# Fitting a nanobody to a thermonuclease surface

A proline, with its rigid nonpolar ring, sits in a surface loop of the target, a thermonuclease family protein from Bacillaceae. Nearby loops and helices complete the site facing the nanobody. All structures and binding outcomes here are computer predictions, not measurements.

Target: MYVNMYVSNGERVTVNVTRVIDGDTFVADVSFNVLGNVFVLKEQHFRMEGINAPERKGETKELGEASRAFLESVIGGKSVEVVVPSKEKYGRWLATVYLGDLDVNGYMVQQGYAVFREY

Starting nanobody: QVQLQESGGGLVQAGGSLRLSCAASGRTRPILAMAWFRQTPGKEREFVAAIYWPGIPPLYADSVKGRLTISRGNAKNTVSLQMNVLKPDDTAVYYCAALFFVRDSSSLYWGQGTQVTVSS

Predicted complex (target, then binder):
């Protein structure tokens, strides 16, 4: 089923995290309600908007794995809420991730496992 | 570009101590993380320790926990590696590294390295 509900225009959408790929990228199942029916889109890929974590390959791999492990400890296997203003050019959802009142994107930076993107 | 300069290497007896320092200079954005790696001939460079500038605990390789301590130096963009209870197996060239990003890709600037030799 294809619905244009991934772009929430500021509304939070519940997702169930199934795999953390690295410190700014994860996979989750998306739950949403259409006319009282709950639908689940499996295996959706999310990129945490506005931050960069070190890559898990090459010369930064140890820093990248530390970042991934920390994000896993925060959101792994949990239901979280996402705000998705857009989809990336390459098919990942850009998301700000919330665990209750916690802005997880900002938390990764505060804890030193990611940095804010600069261009 | 960033230039990294290591210092403090040398020859020490087993059981002894050394303190390595690294200073970053040049046209840089703020240094977000710095690390130490080491390399012996014929082997790949091995991660030793890293520190991010936000005040989180440093990261260490399992092989050095409890003996080596990374810390921020007194000067801006400086890190130190305190090396205690040194063993002959710690003999290596020690490289300082600094984290940077090109778009979403991460990489390291590397120093020239400083030799640490631990004798029996």
């Amino acid at each position: 089923m294809y619905v244009n509900m991934y772009v929430s225009n500021g509304e939070r959408v519940t997702v169930n995290v199934t795999r953390v790929i690295d410190g700014d990228t994860f996979v989750a199942d998306v739950s949403f309600n259409v006319l009282g029916n709950v639908f689940v889109l499996k295996e959706q890929h999310f990129r945490m908007e506005g931050i960069n974590a070190p890559e898990r390959k090459g010369e930064t791999k140890e820093l990248g794995e530390a970042s991934r492990a920390f994000l896993e400890s925060v959101i792994g296997g949990k239901s979280v809420e996402v705000v998705v203003p857009s989809k990336e050019k390459y098919g990942r959802w850009l998301a700000t991730v919330y665990l209750g009142d916690l802005d997880v994107n900002g938390y990764m930076v505060q804890q030193g496992y990611a940095v804010f993107r600069e261009y | 570009q960033v230039q990294l300069q290591e210092s403090g290497g040398g020859l020490v007896q087993a059981g002894g101590s050394l303190r390595l320092s690294c200073a970053a200079s040049g046209r840089t954005r703020p240094i977000l993380a710095m690390a130490w790696f080491r390399q012996t001939p014929g082997k790949e460079r091995e991660f030793v320790a890293a520190i991010y500038w936000p005040g989180i605990p440093p990261l260490y390789a399992d092989s050095v926990k409890g003996r080596l301590t990374i810390s921020r130096g007194n000067a801006k963009n400086t890190v130190s590696l305190q090396m205690n209870v040194l063993k002959p197996d710690d003999t290596a060239v020690y490289y300082c590294a600094a984290l940077f990003f090109v778009r979403d890709s991460s990489s390291l600037y590397w120093g020239q390295g400083t030799q640490v030799t631990v004798s029996s």

Numbering is sequential along each chain, not by an antibody scheme. Each step mutates the best design so far and is compared with it. Target residues are always identified as such.

## CDR3 and the target loops

### Step 1

Problem: What do F101S and S106Y in CDR3 do?

Solution: They give a much poorer predicted binder, with no reliable pose. F101 originally rests on target N52, A53, P54 and V115, while S106 hydrogen-bonds to target T60 and the E55 backbone. Losing the ring could be costly, but either mutation may be responsible.

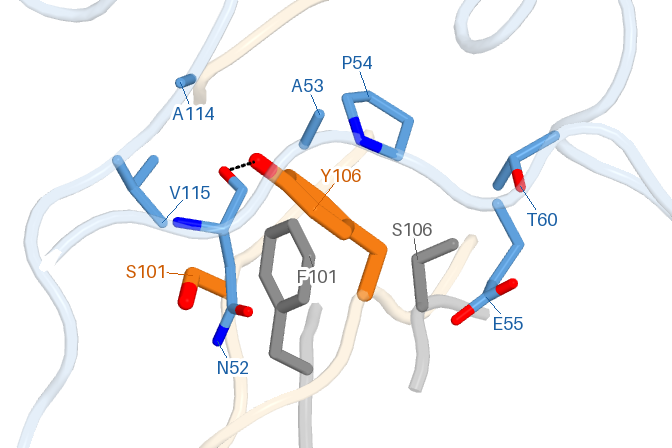
S106Y and F101S near target N52, P54 and V115, with old side chains gray, new ones orange and target residues blue. In every panel, a dashed line is a polar contact in that particular model; the text goes by what most predictions agree on, which may be fewer bonds.

### Step 2

Problem: How does R29Y in CDR1 fare with D104N and S105D in CDR3?

Solution: Predicted affinity falls sharply, and no dependable pose emerges. The mutations remove salt bridges from R29 to target E118 and from D104 to target R47 and R117. D105 might also repel target E55, which S105 grazes.

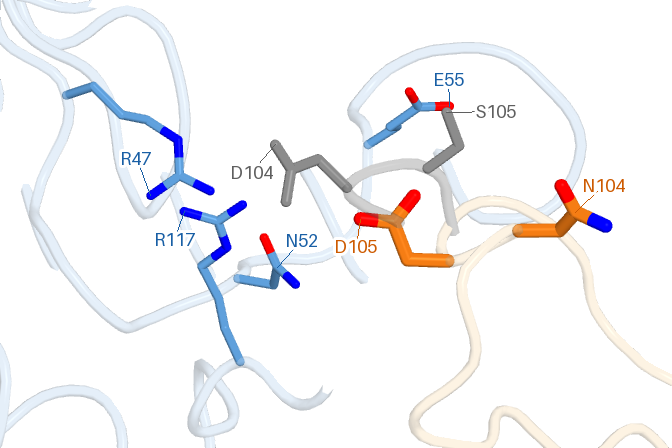
D104N and S105D overlaid on the earlier pose, near target R47, E55 and R117.

### Step 3

Problem: What follows from F101Y and D104Y in CDR3?

Solution: This is a far poorer predicted binder, whose placement is uncertain. F101 gains only a hydroxyl, so replacing the small, salt-bridging D104 with a bulky ring seems the likelier cause.

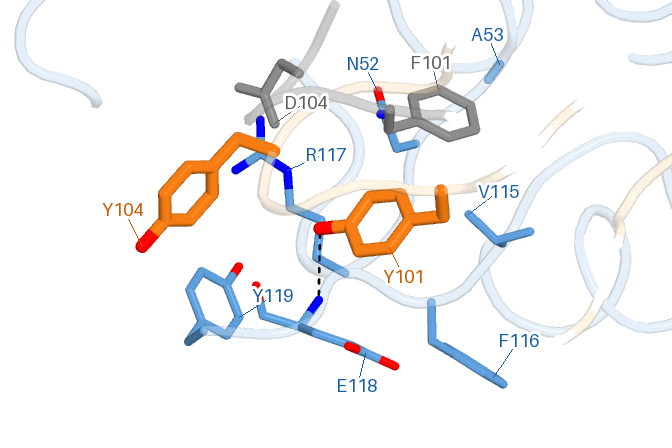
F101Y and D104Y near target N52, V115 and R117.

### Step 4

Problem: How do G55T in CDR2 and L108Y in CDR3 affect binding?

Solution: They are expected to enhance affinity and are carried forward. Y108 keeps leucine's backbone hydrogen bond to target E59 and its packing against target E59 and T60. Position 55 makes no lasting contact either way, so the contacts leave the gain unexplained.

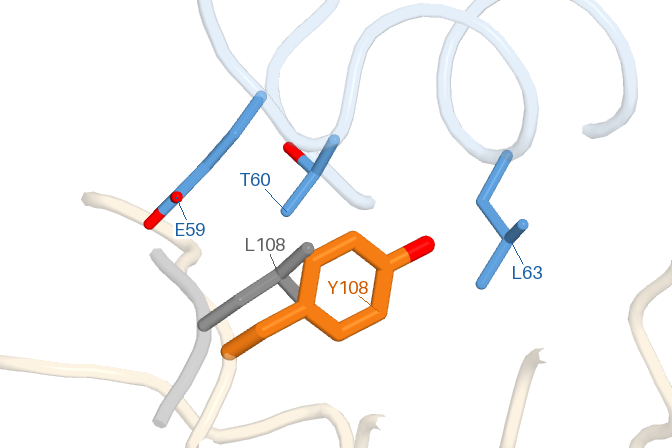
L108Y beside target E59, T60 and L63.

### Step 5

Problem: What about P57I in CDR2 with D104N and S106F in CDR3?

Solution: The variant is a better predicted binder and becomes the best design so far. F106 trades serine's hydrogen bonds for packing on target N52, A53, P54 and V115, a largely nonpolar patch that plausibly suits a ring. N104 gives up the salt bridge to target R117, and I57 only brushes target Y113. No mutation can take sole credit.

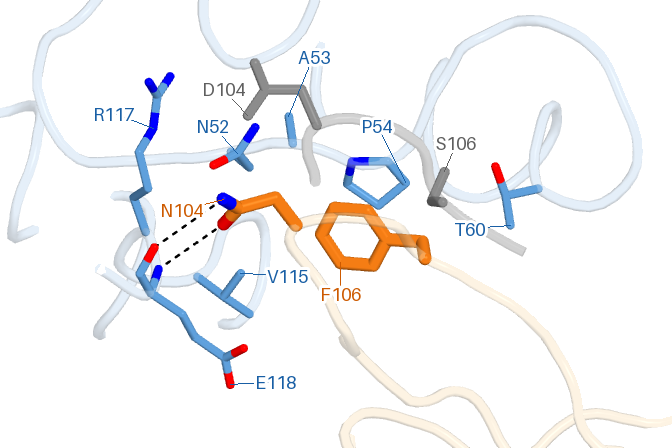
S106F and D104N near target N52, P54, V115 and R117.

## CDR1 and the wider interface

### Step 6

Problem: What happens with R29Y in CDR1 and S107T in CDR3?

Solution: Predicted affinity is about unchanged, and neither mutation is kept. The R29 salt bridge to target E118 disappears, as do the light touch of S107 and the backbone bond of Y108 to target E59. These contacts appear dispensable here.

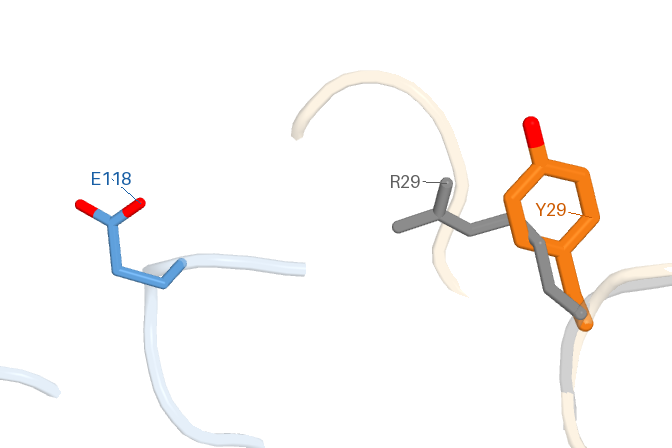
R29Y with target E118.

### Step 7

Problem: How do R29K in CDR1, T55H in CDR2 and F106W in CDR3 perform?

Solution: They are expected to reduce affinity greatly. K29 scarcely reaches target E118, yet H55 adds a hydrogen bond to the target Q110 backbone. W106 keeps phenylalanine's packing and bonds to the target A53 backbone. The contacts do not explain the loss: extra hydrogen bonds guarantee nothing.

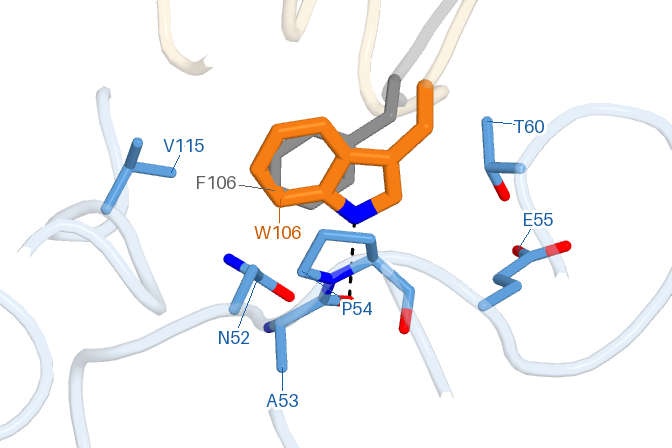
F106W near target A53, P54 and V115.

### Step 8

Problem: What is the effect of R29F in CDR1 and Y108F in CDR3?

Solution: A much poorer predicted binder results. F29 loses the salt bridge to target E118, but that loss is tolerated in step 6. F108 keeps its contacts with target E59 and T60 and also reaches target L63. The cause is unclear.

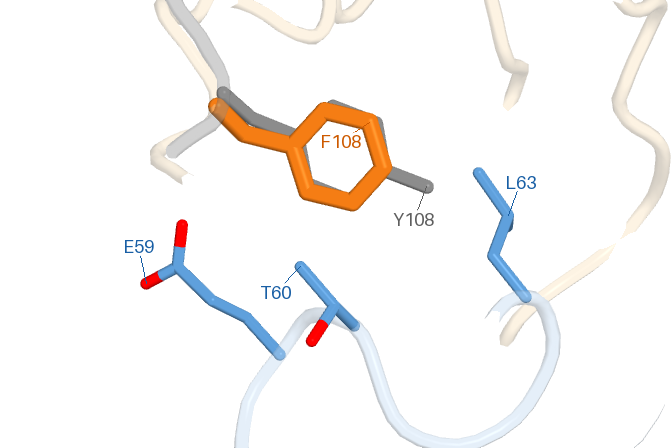
Y108F beside target E59, T60 and L63.

### Step 9

Problem: How do P30G and L32Y in CDR1 fare?

Solution: The pair is expected to enhance affinity and is kept. L32 packs only on target V115, whereas Y32 also reaches target P54, L63 and G112 and hydrogen-bonds to the G112 backbone. A ring with a polar tip probably fills this space better. G30 has no stable contact but may contribute by loosening the loop.

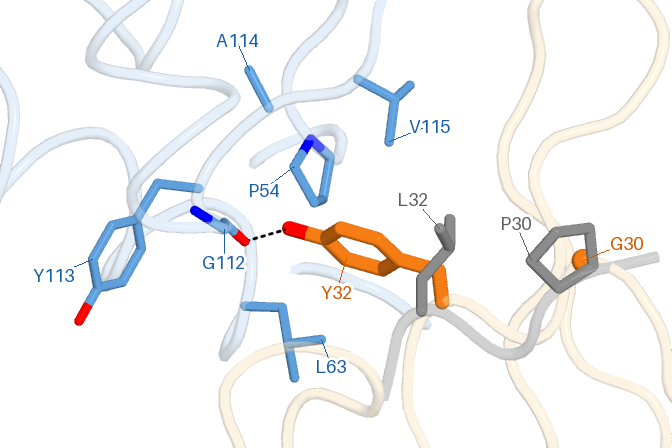
L32Y and P30G near target P54, L63, G112 and V115.

### Step 10

Problem: What do Y32W in CDR1, Y52N in CDR2 and Y108F in CDR3 do?

Solution: They yield a far poorer predicted binder without a trustworthy pose. Tryptophan is bulkier and lacks the hydroxyl of Y32, while asparagine removes the Y52 ring from target L63 and Y113. Either could matter, and F108 is not tested separately.

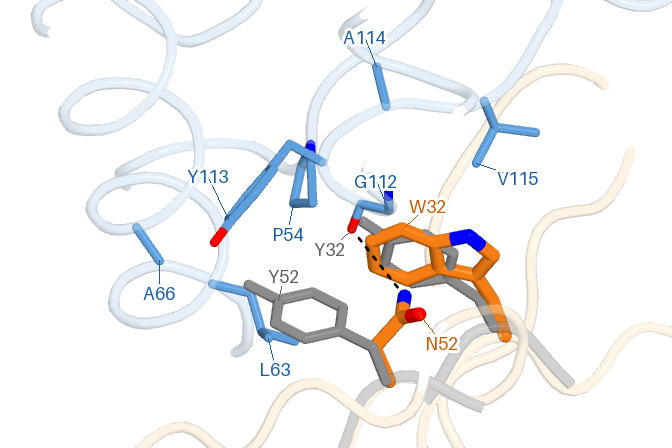
Y32W and Y52N near target L63, G112 and Y113.

## Position 101 and its neighbours

### Step 11

Problem: What comes of F101Y and V102R in CDR3?

Solution: Expected affinity stays about level, so neither is retained. Y101 preserves packing on target N52 and V115 and adds a hydrogen bond to that asparagine. Like valine, R102 finds no steady partner.

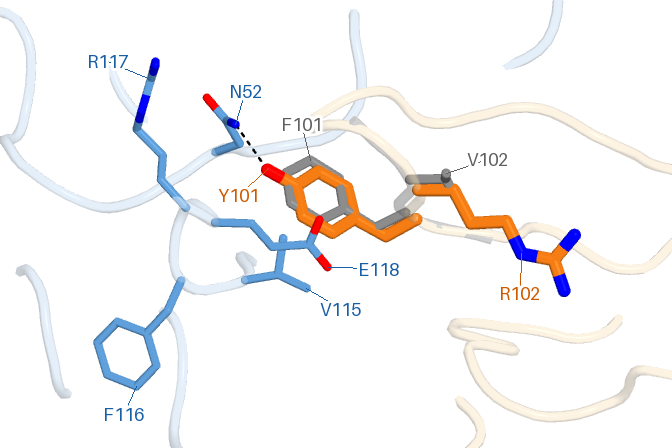
F101Y and V102R near target N52, V115 and E118.

### Step 12

Problem: And W53M in CDR2 with F101Y in CDR3?

Solution: This is a comparable predicted binder and is set aside. Position 53 has no lasting target contact before or after. Y101 again bonds to target N52 and also packs on target E118, without evident benefit.

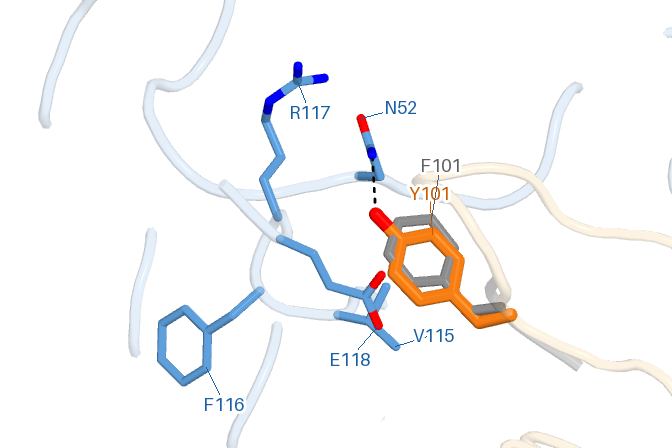
F101Y near target N52, V115 and E118.

### Step 13

Problem: How do I57L in CDR2 and F106L in CDR3 affect binding?

Solution: They are expected to reduce affinity substantially. L57 gains packing on target Y113, but L106 leaves target N52, A53 and V115, lying against target P54 and T60. F101 also loses its packing on target N52. Leucine probably covers this patch less well than phenylalanine.

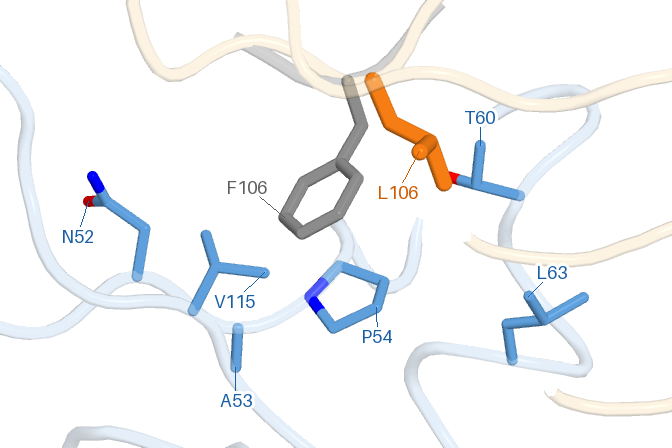
F106L near target P54, T60 and V115.

### Step 14

Problem: What does P58T in CDR2 do alongside F101Y and V102R in CDR3?

Solution: Predicted affinity hardly moves, and nothing is carried forward. Position 58 remains without a steady contact. Y101 bonds to target N52 and R102 grazes target E118, while N104 loses its packing on target R117.

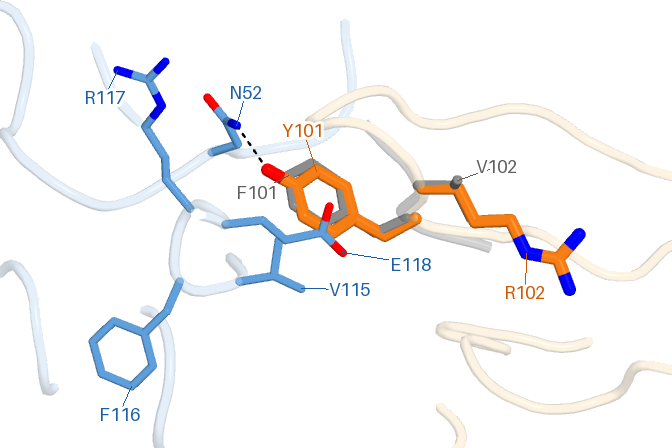
F101Y and V102R near target N52, R117 and E118.

### Step 15

Problem: What follows from L99R and F101L in CDR3?

Solution: The variant is a much poorer predicted binder, with no settled pose. A long, charged side chain replaces L99 against target T60, and the F101 ring leaves target N52 and V115. Either could disrupt the packing.

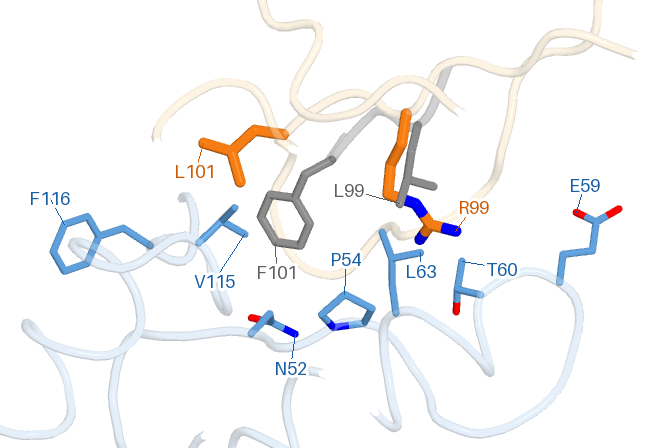
F101L and L99R overlaid on the earlier pose, near target N52, T60 and V115.

### Step 16

Problem: How do F101Y and Y108F in CDR3 fare together?

Solution: Expected affinity is much the same, and neither is adopted. Y101 bonds to target N52, and F108 still packs on target E59 and T60. The hydroxyl at 108 thus seems unnecessary in this setting.

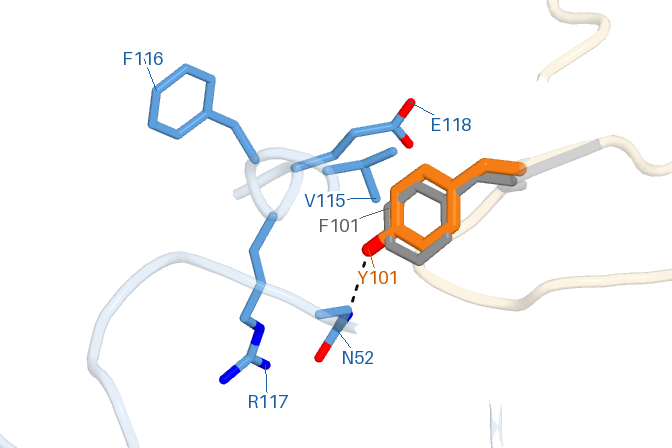
F101Y near target N52 and V115.

## What the target favors

The best design overall comes from step 9 and is a far better predicted binder than the start. It carries P30G, L32Y, G55T, P57I, D104N, S106F and L108Y.

Final nanobody: QVQLQESGGGLVQAGGSLRLSCAASGRTRGIYAMAWFRQTPGKEREFVAAIYWPTIIPLYADSVKGRLTISRGNAKNTVSLQMNVLKPDDTAVYYCAALFFVRNSFSYYWGQGTQVTVSS

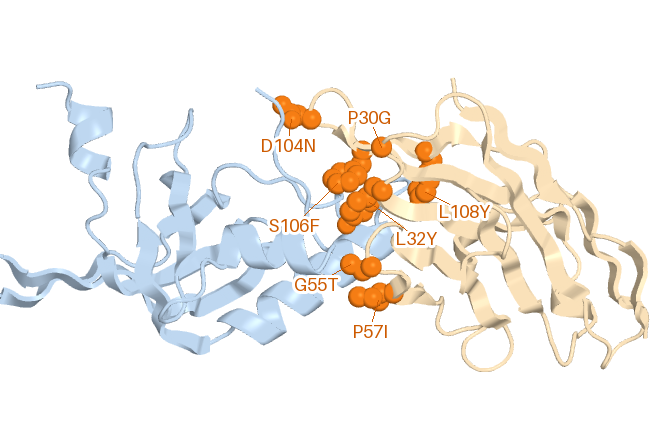
The whole final complex, with the target pale blue, the nanobody pale orange and the mutated side chains as orange spheres.

The predictions favor aromatic packing around target P54 and V115: tyrosine at nanobody position 32, bonded to the target G112 backbone, phenylalanine at 106, and phenylalanine or tyrosine at 101. Around them, F47, Y52 and L59 cover the helix bearing target L63, while L99 and a ring at 108 meet target T60. A neutral asparagine at 104 serves beside target R117 and E118, and the starting salt bridges appear optional.

The predictions argue against dropping the ring at 52, 101 or 106, using tryptophan at 32 or 106, or placing arginine at 99, tyrosine at 104 or aspartate at 105. Each occurs only alongside other mutations, so these are cautions rather than isolated effects.